The target was a bacterial PIN domain-containing protein.

Target sequence: MSKVFLDTNTILYAMDLGNPGKRSRSRALLQEAAQKRKGVISTQVMQDLFVAATRKLGADPLHVKEIIHGLTHFEVVTIGPALIDEAIDCSILKRIPFWDALVVVAAESARCSEIWSEDLGAGQIIRGVKIVNPFS

Starting minibinder: SPEFQRRILREADDLMRERGFSAEERARILESLRVIAPQHFPGDSTRITEEFLDDIEFMFGLSPPGRRFAEAFARILRRQM

The predicted pose of the binder on its target:
């Protein structure tokens, strides 16, 4: 089964009471990724998710912490200095924002075939990883 | 209702013991339930809602032991609705 990298906003929708359609879709996507053992996240996704959920959605911090704990059953790419260096190179060479480049290199390092993201230019292939918008 | 929240935790623990969950599995699931139950049973509330069941299935459905728990526990809770 080819692996998929789950971008922060793809997961954030699972907690978004203001968008029931995308909330339901996100929860279904995460359940599928877990059941098929193909989901990948990074330590950056964990950090971004906590901040976005508590600040943008007003979610209870302890509730978000428990959701993040559940997400660690996915494969987790640790963002270390080597990946940061690769993301800098990718950002310069591909002319994309650093944070987007970090998602791409993390996904590549885990050998993901796809990144599921609403915001990251669907249809593109960057460093061999296809960007897919699972909400379209 | 704190009293109802404690009842929910006891029922979950009883179910897990009956179904042979390990002490480690039970402790983790109960810790998560302690976090989410207050949001669903505030004040005097003792009403089990579809939102609570949805959260149970989402939060616990990311792992095999959590999924086994969620499927069994949601069935029990639906009979109380």
């Amino acid at each position: 089964m080819s692996k998929v990298f789950l971008d922060t906003n793809t997961i954030l929708y699972a907690m978004d009471l203001g968008n029931p359609g995308k909330r339901s879709r996100s929860r279904a996507l995460l359940q599928e990724a877990a059941q098929k053992r193909k989901g990948v996240i990074s330590t950056q996704v964990m950090q971004d998710l906590f901040v976005a959920a508590t600040r943008k959605l007003g979610a209870d911090p302890l509730h978000v912490k428990e959701i993040i704990h559940g997400l660690t059953h996915f494969e987790v790419v640790t963002i270390g200095p080597a990946l940061i260096d690769e993301a800098i190179d990718c950002s310069i060479l591909k002319r994309i924002p650093f944070w987007d480049a970090l998602v791409v290199v993390a996904a590549e390092s885990a050998r993901c075939s796809e990144i599921w993201s609403e915001d990251l230019g669907a249809g593109q292939i960057i460093r061999g990883v296809k960007i897919v918008n699972p909400f379209s | 209702s704190p009293e109802f929240q404690r009842r929910i935790l006891r029922e979950a623990d009883d179910l897990m013991r009956e179904r042979g969950f390990s002490a480690e599995e039970r402790a983790r699931i109960l810790e998560s339930l302690r976090v989410i139950a207050p949001q669903h049973f505030p004040g005097d509330s003792t009403r089990i809602t579809e939102e609570f069941l949805d959260d149970i299935e989402f939060m616990f459905g990311l792992s095999p032991p959590g999924r086994r728990f969620a499927e069994a526990f949601a069935r029990i809770l639906r009979r109380q609705m």

All structures and binding effects described here, however plausible, were computed and never measured.

Round 1 made V35Y in the binder's second helix, where valine lay against target L62 and E66. The binder was predicted to hold on more loosely than the starting design, the initial reference. Tyrosine kept only the L62 contact, and binder Q39 lost its hydrogen bond to target H63, suggesting that the ring fitted poorly.

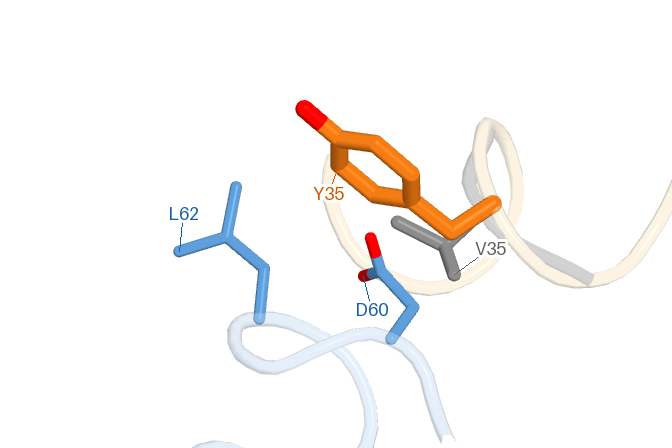
V35Y beside target D60 and L62, with the old binder laid onto the new pose, the old side chain gray, the new one orange and target residues blue. In every panel, a dashed line is a polar contact in that particular model; the text follows the consensus of the predictions, so the two can differ.

Round 2 combined Q39N, D55N and F58H. Q39 had hydrogen-bonded to target H63, while in the third helix D55 formed salt bridges with target R23 and R27, and F58 rested on A14, R27, L30 and I67. The predicted effect on binding was strongly negative. No reliable bound arrangement emerged. Removing a paired charge and making a hydrophobic contact polar were both plausible causes.

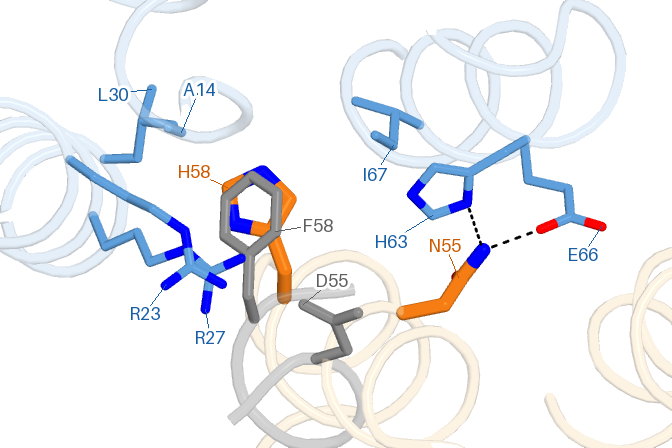
F58H and D55N with target A14, R23, R27, L30 and I67.

Round 3 tried S32A, I36W and F58V. S32 had hydrogen-bonded to target E66, I36 leaned on H63, and F58 covered the patch around L30 and I67. The set seemed to hurt predicted binding badly. Alanine only grazed E66, tryptophan still met H63, and valine retained just R27. Valine was probably too small for the patch, though its effect was not isolated.

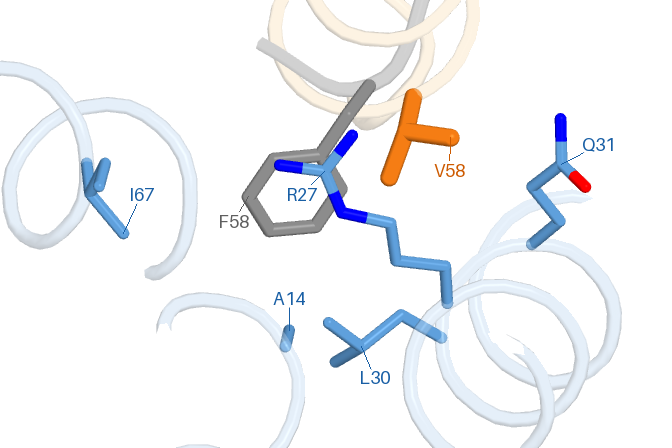
F58V with target A14, R27, L30, Q31 and I67.

Round 4 turned to M59L, at a third-helix position touching target H63, E66 and I67. It helped predicted binding and became the reference. Leucine kept E66 and I67 but gave up H63, and binder L62 left target L30. Contacts alone did not explain the gain; leucine's lower flexibility may have contributed.

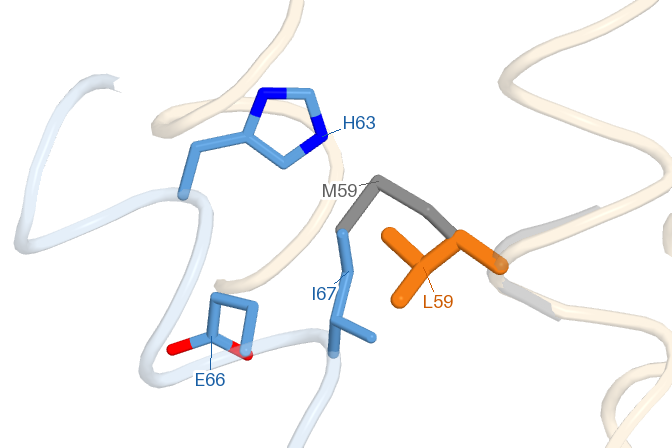
M59L with target H63, E66 and I67.

Round 5 paired R28S with S63T. In the reference, second-helix R28 formed a salt bridge with target E66 and lay against H69, while loop residue S63 touched H73. The modelled grip was looser. Threonine preserved the H73 contact but serine reached nothing consistently, so losing the long, positive arginine was the likelier cause.

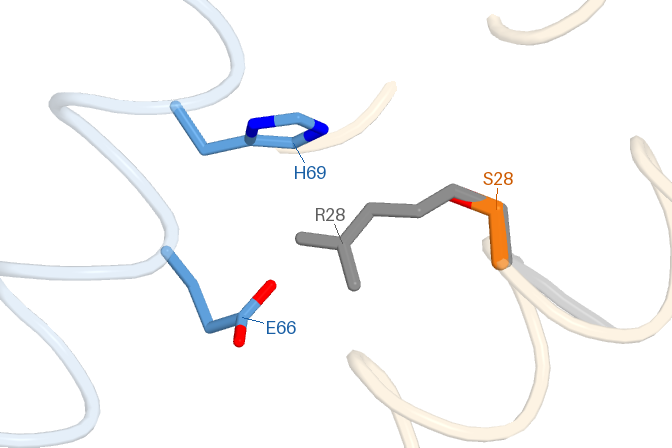
R28S with target E66 and H69.

Round 6 brought E51V, L62G and R67Q. Third-helix E51 had paired with target R23, the binder's loop residue L62 sat on target G70 and L71, and fourth-helix R67 touched Q35. The computed effect was sharply negative. The binder had no dependable placement, and the blame could not be divided among the mutations.

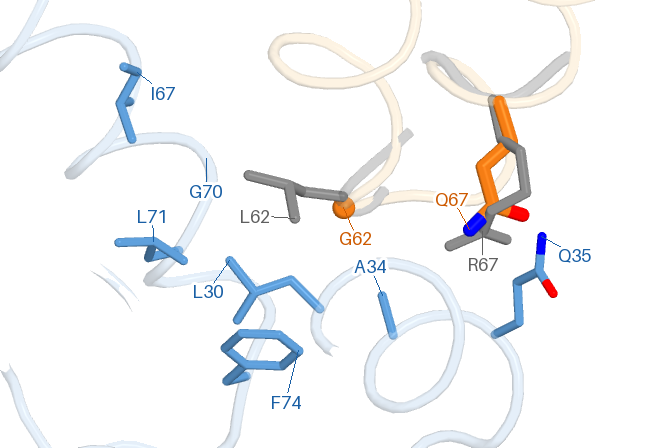
L62G and R67Q, laid onto the earlier design's pose, with target L30, A34, Q35, G70 and L71.

Round 7 tested I36T, where isoleucine rested on target H63. It seemed to hurt predicted binding. Threonine hardly reached H63 and binder Q39 lost its hydrogen bond there, despite small contact gains elsewhere. The larger, nonpolar isoleucine probably supported that histidine better.

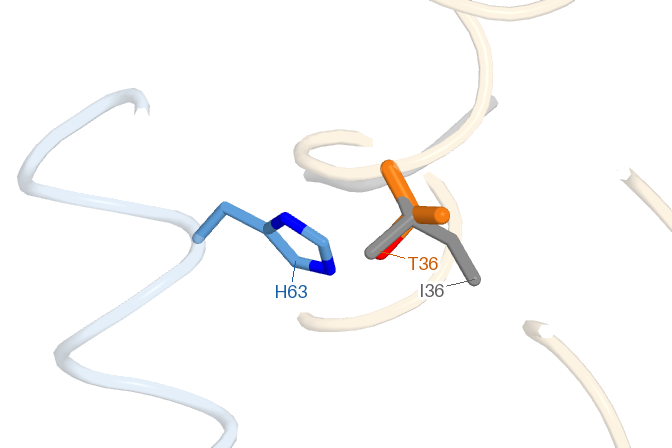
I36T with target H63.

Round 8 concerned E51A and L62V, replacing the partner of target R23 and the loop leucine on G70 and L71. The pair hurt predicted binding severely. Valine added target A34, H73 and F74 to its contacts, but alanine lost the salt bridge and binder R67 left target Q35. Touching more residues did not ensure a better fit.

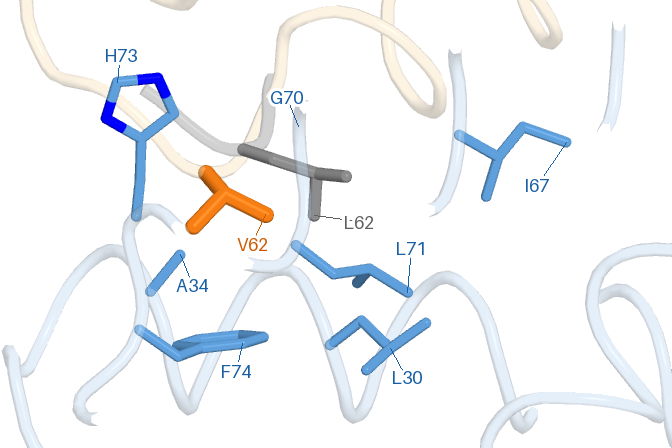
L62V with target A34, G70, L71, H73 and F74.

Round 9 made L62G alone, removing the binder side chain that sat on target G70 and L71. The binder was predicted to hold on far more loosely than the reference, with no trustworthy bound position. Glycine presumably removed a hydrophobic anchor and loosened the loop. This mutation could by itself have accounted for round 6.

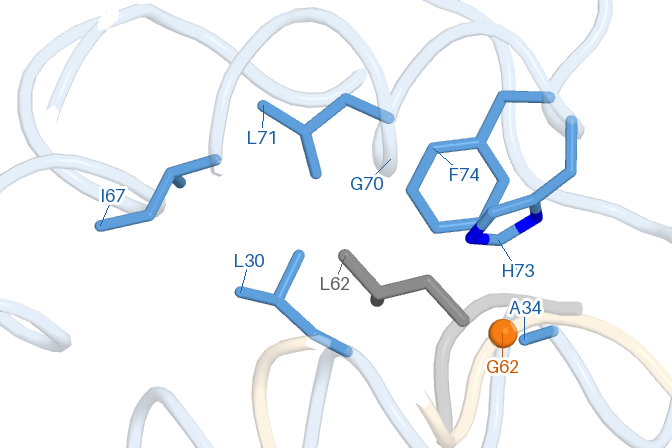
L62G with target L30, G70, L71 and F74.

Round 10 combined E31Q and Q39E in the second helix. E31 had no stable contact in the reference, though it initially sat near the like charge of target E66, and Q39 hydrogen-bonded to H63. The predicted effect was positive, and both mutations entered the reference. Binder Q31 brushed E66, E39 kept the hydrogen bond, and V35 gained H63. Reduced repulsion or a better histidine partner could each have been responsible.

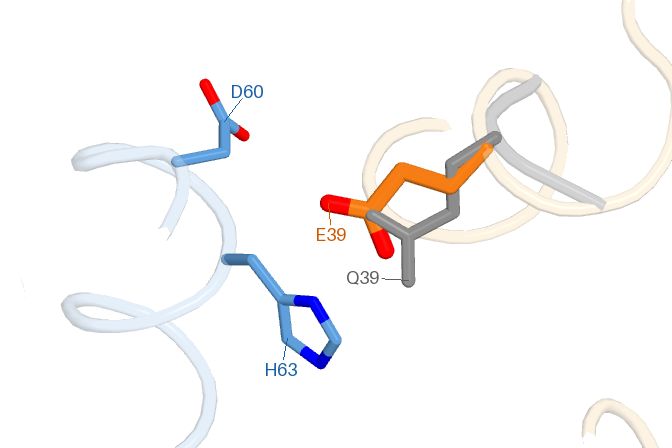
Q39E with target D60 and H63.

Round 11 made R34A at a second-helix position with no lasting target contact. It seemed not to matter for predicted binding, and the reference stayed. Alanine made no contact either, consistent with a position outside the interface.

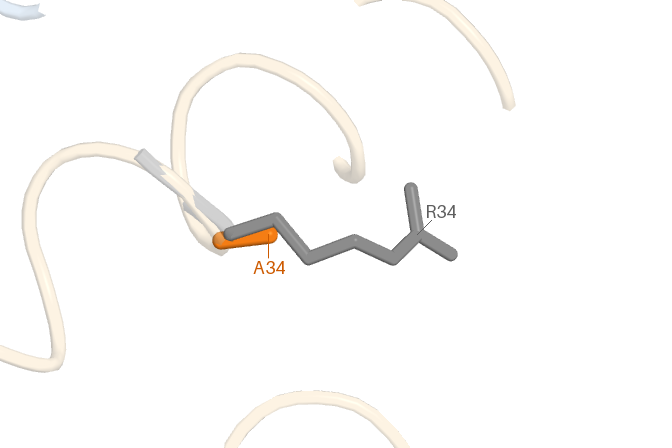
R34A, with no target residue close enough to draw.

Round 12 took up E39R and S63T, whose original residues hydrogen-bonded to target H63 and touched H73, respectively. They hurt predicted binding greatly. Both contacts survived, leaving the loss unexplained. Arginine may have suited the histidine poorly, but S63T had also appeared in round 5 and could not be cleared.

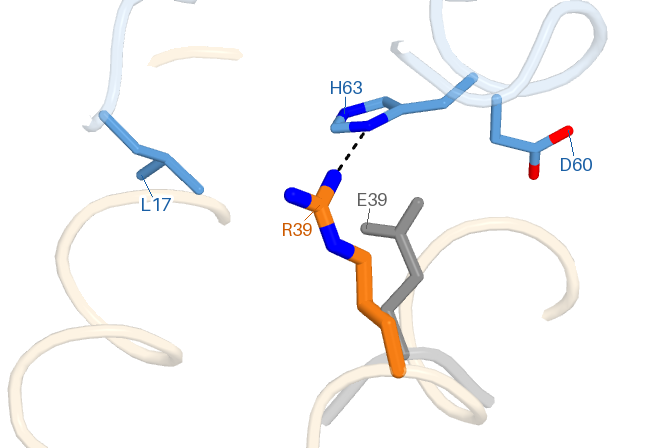
E39R with target L17, D60 and H63.

Round 13 tried E39V, L62F and A74T. E39 had bonded to target H63, binder L62 lay on G70 and L71, and fourth-helix A74 had no regular contact. The modelled hold was weaker than the reference's. Phenylalanine extended to target H73 and F74, while threonine stayed off the target. Valine could not make the hydrogen bond, the most evident cost.

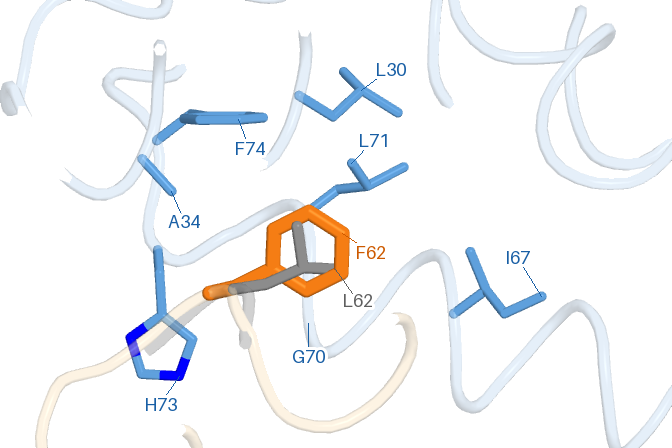
L62F with target G70, L71, H73 and F74.

Round 14 joined E39V, E51D and L62F, altering the binder's contacts with target H63, R23, and G70 and L71, respectively. The computed effect was negative. Phenylalanine again spread wider, but valine only skimmed H63 and aspartate lost R23. Although still negatively charged, aspartate was probably too short for the salt bridge.

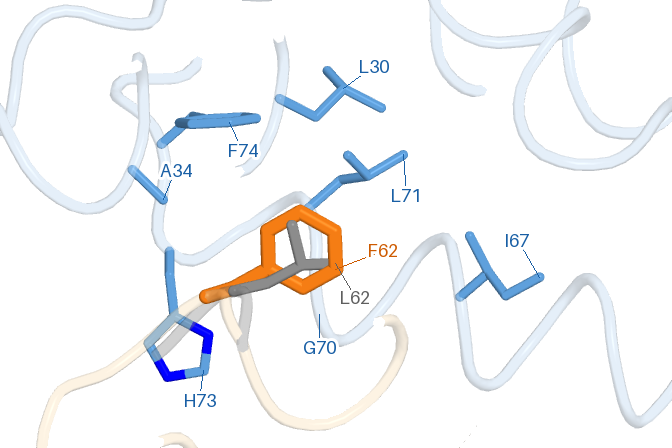
L62F with target L30, G70, L71, H73 and F74.

Round 15 grouped S32A, E57K and L62F. S32 had hydrogen-bonded to target E66, third-helix E57 had no steady partner, and binder L62 touched G70 and L71. The set seemed to help predicted binding and became the reference. Alanine nestled against E66, lysine grazed target Q31, and phenylalanine covered G70, L71, H73 and F74. The ring's wider coverage may have paid off with E39 and E51 intact, though no mutation could be credited separately.

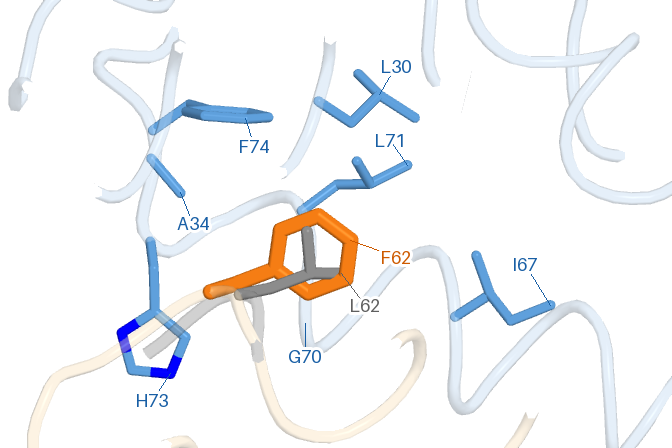
L62F with target A34, G70, L71, H73 and F74.

Round 16 examined E39V with E51D. E39 bonded to and rested on target H63, despite lying near the like-charged D60, and E51 paired with R23. The mutations hurt predicted binding. As in round 14, valine scarcely met H63 and aspartate had no stable partner. Any relief of repulsion from D60 apparently failed to offset those losses.

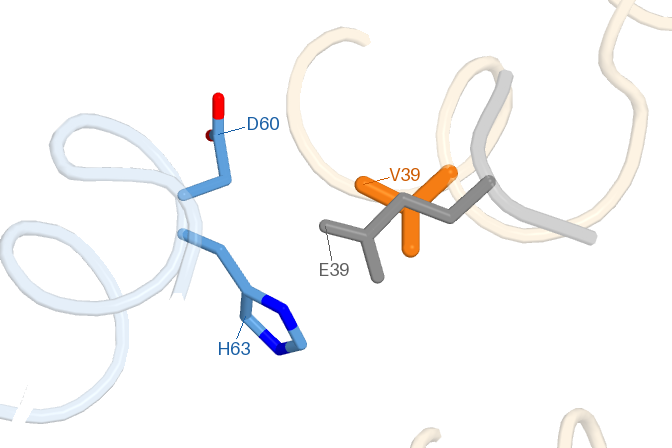
E39V with target D60 and H63.

Round 17 combined E24A, I29F and E39V, all in the second helix. Only E39 had a consistent target partner, H63. The binder was predicted to hold on more loosely than the reference. None of the new residues made steady contact, and binder A32 left target E66. The missing hydrogen bond again seemed the likeliest cause, although E39V was never tested alone.

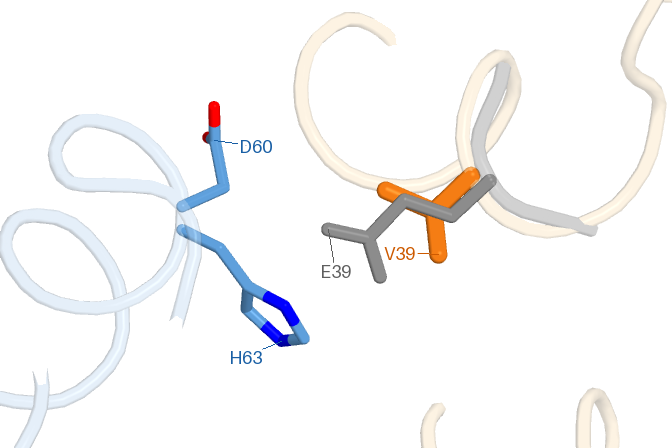
E39V with target D60 and H63.

The best design was that of round 15, carrying E31Q, S32A, Q39E, E57K, M59L and L62F. It was predicted to bind far better than the starting design, with a confidently modelled interface.

Final sequence: SPEFQRRILREADDLMRERGFSAEERARILQALRVIAPEHFPGDSTRITEEFLDDIKFLFGFSPPGRRFAEAFARILRRQM

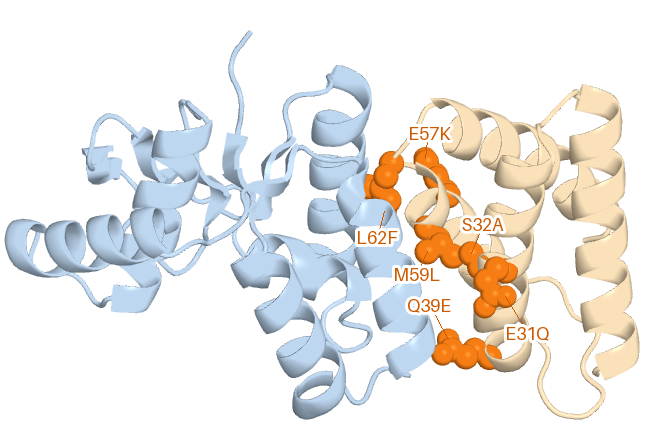
The final complex, with the target pale blue, the binder pale orange and side chains that differ from the start as orange spheres.

The predictions favored a hydrophobic core in the binder's third helix and following loop: an aromatic F58 on target A14, R27, L30 and I67, leucine at 59 on E66 and I67, and a large nonpolar residue at 62 over G70 and L71, with phenylalanine also reaching H73 and F74. Beside this core, they favored acidic residues facing target R23 and R27, namely D55 and a full-length glutamate at 51.

Along the second helix, they favored a long, positive R28 for target E66 and H69, compact nonpolar residues at 32, 35 and 36, and glutamate at 39 to hydrogen-bond with H63. Binder position 34 tolerated alanine. The clearest mutations to avoid, each tested alone, were glycine at 62, tyrosine at 35 and threonine at 36. Evidence from combinations also argued against shrinking F58 or making it polar, shortening R28 or E51, valine or arginine at 39, valine at 62 and threonine at 63.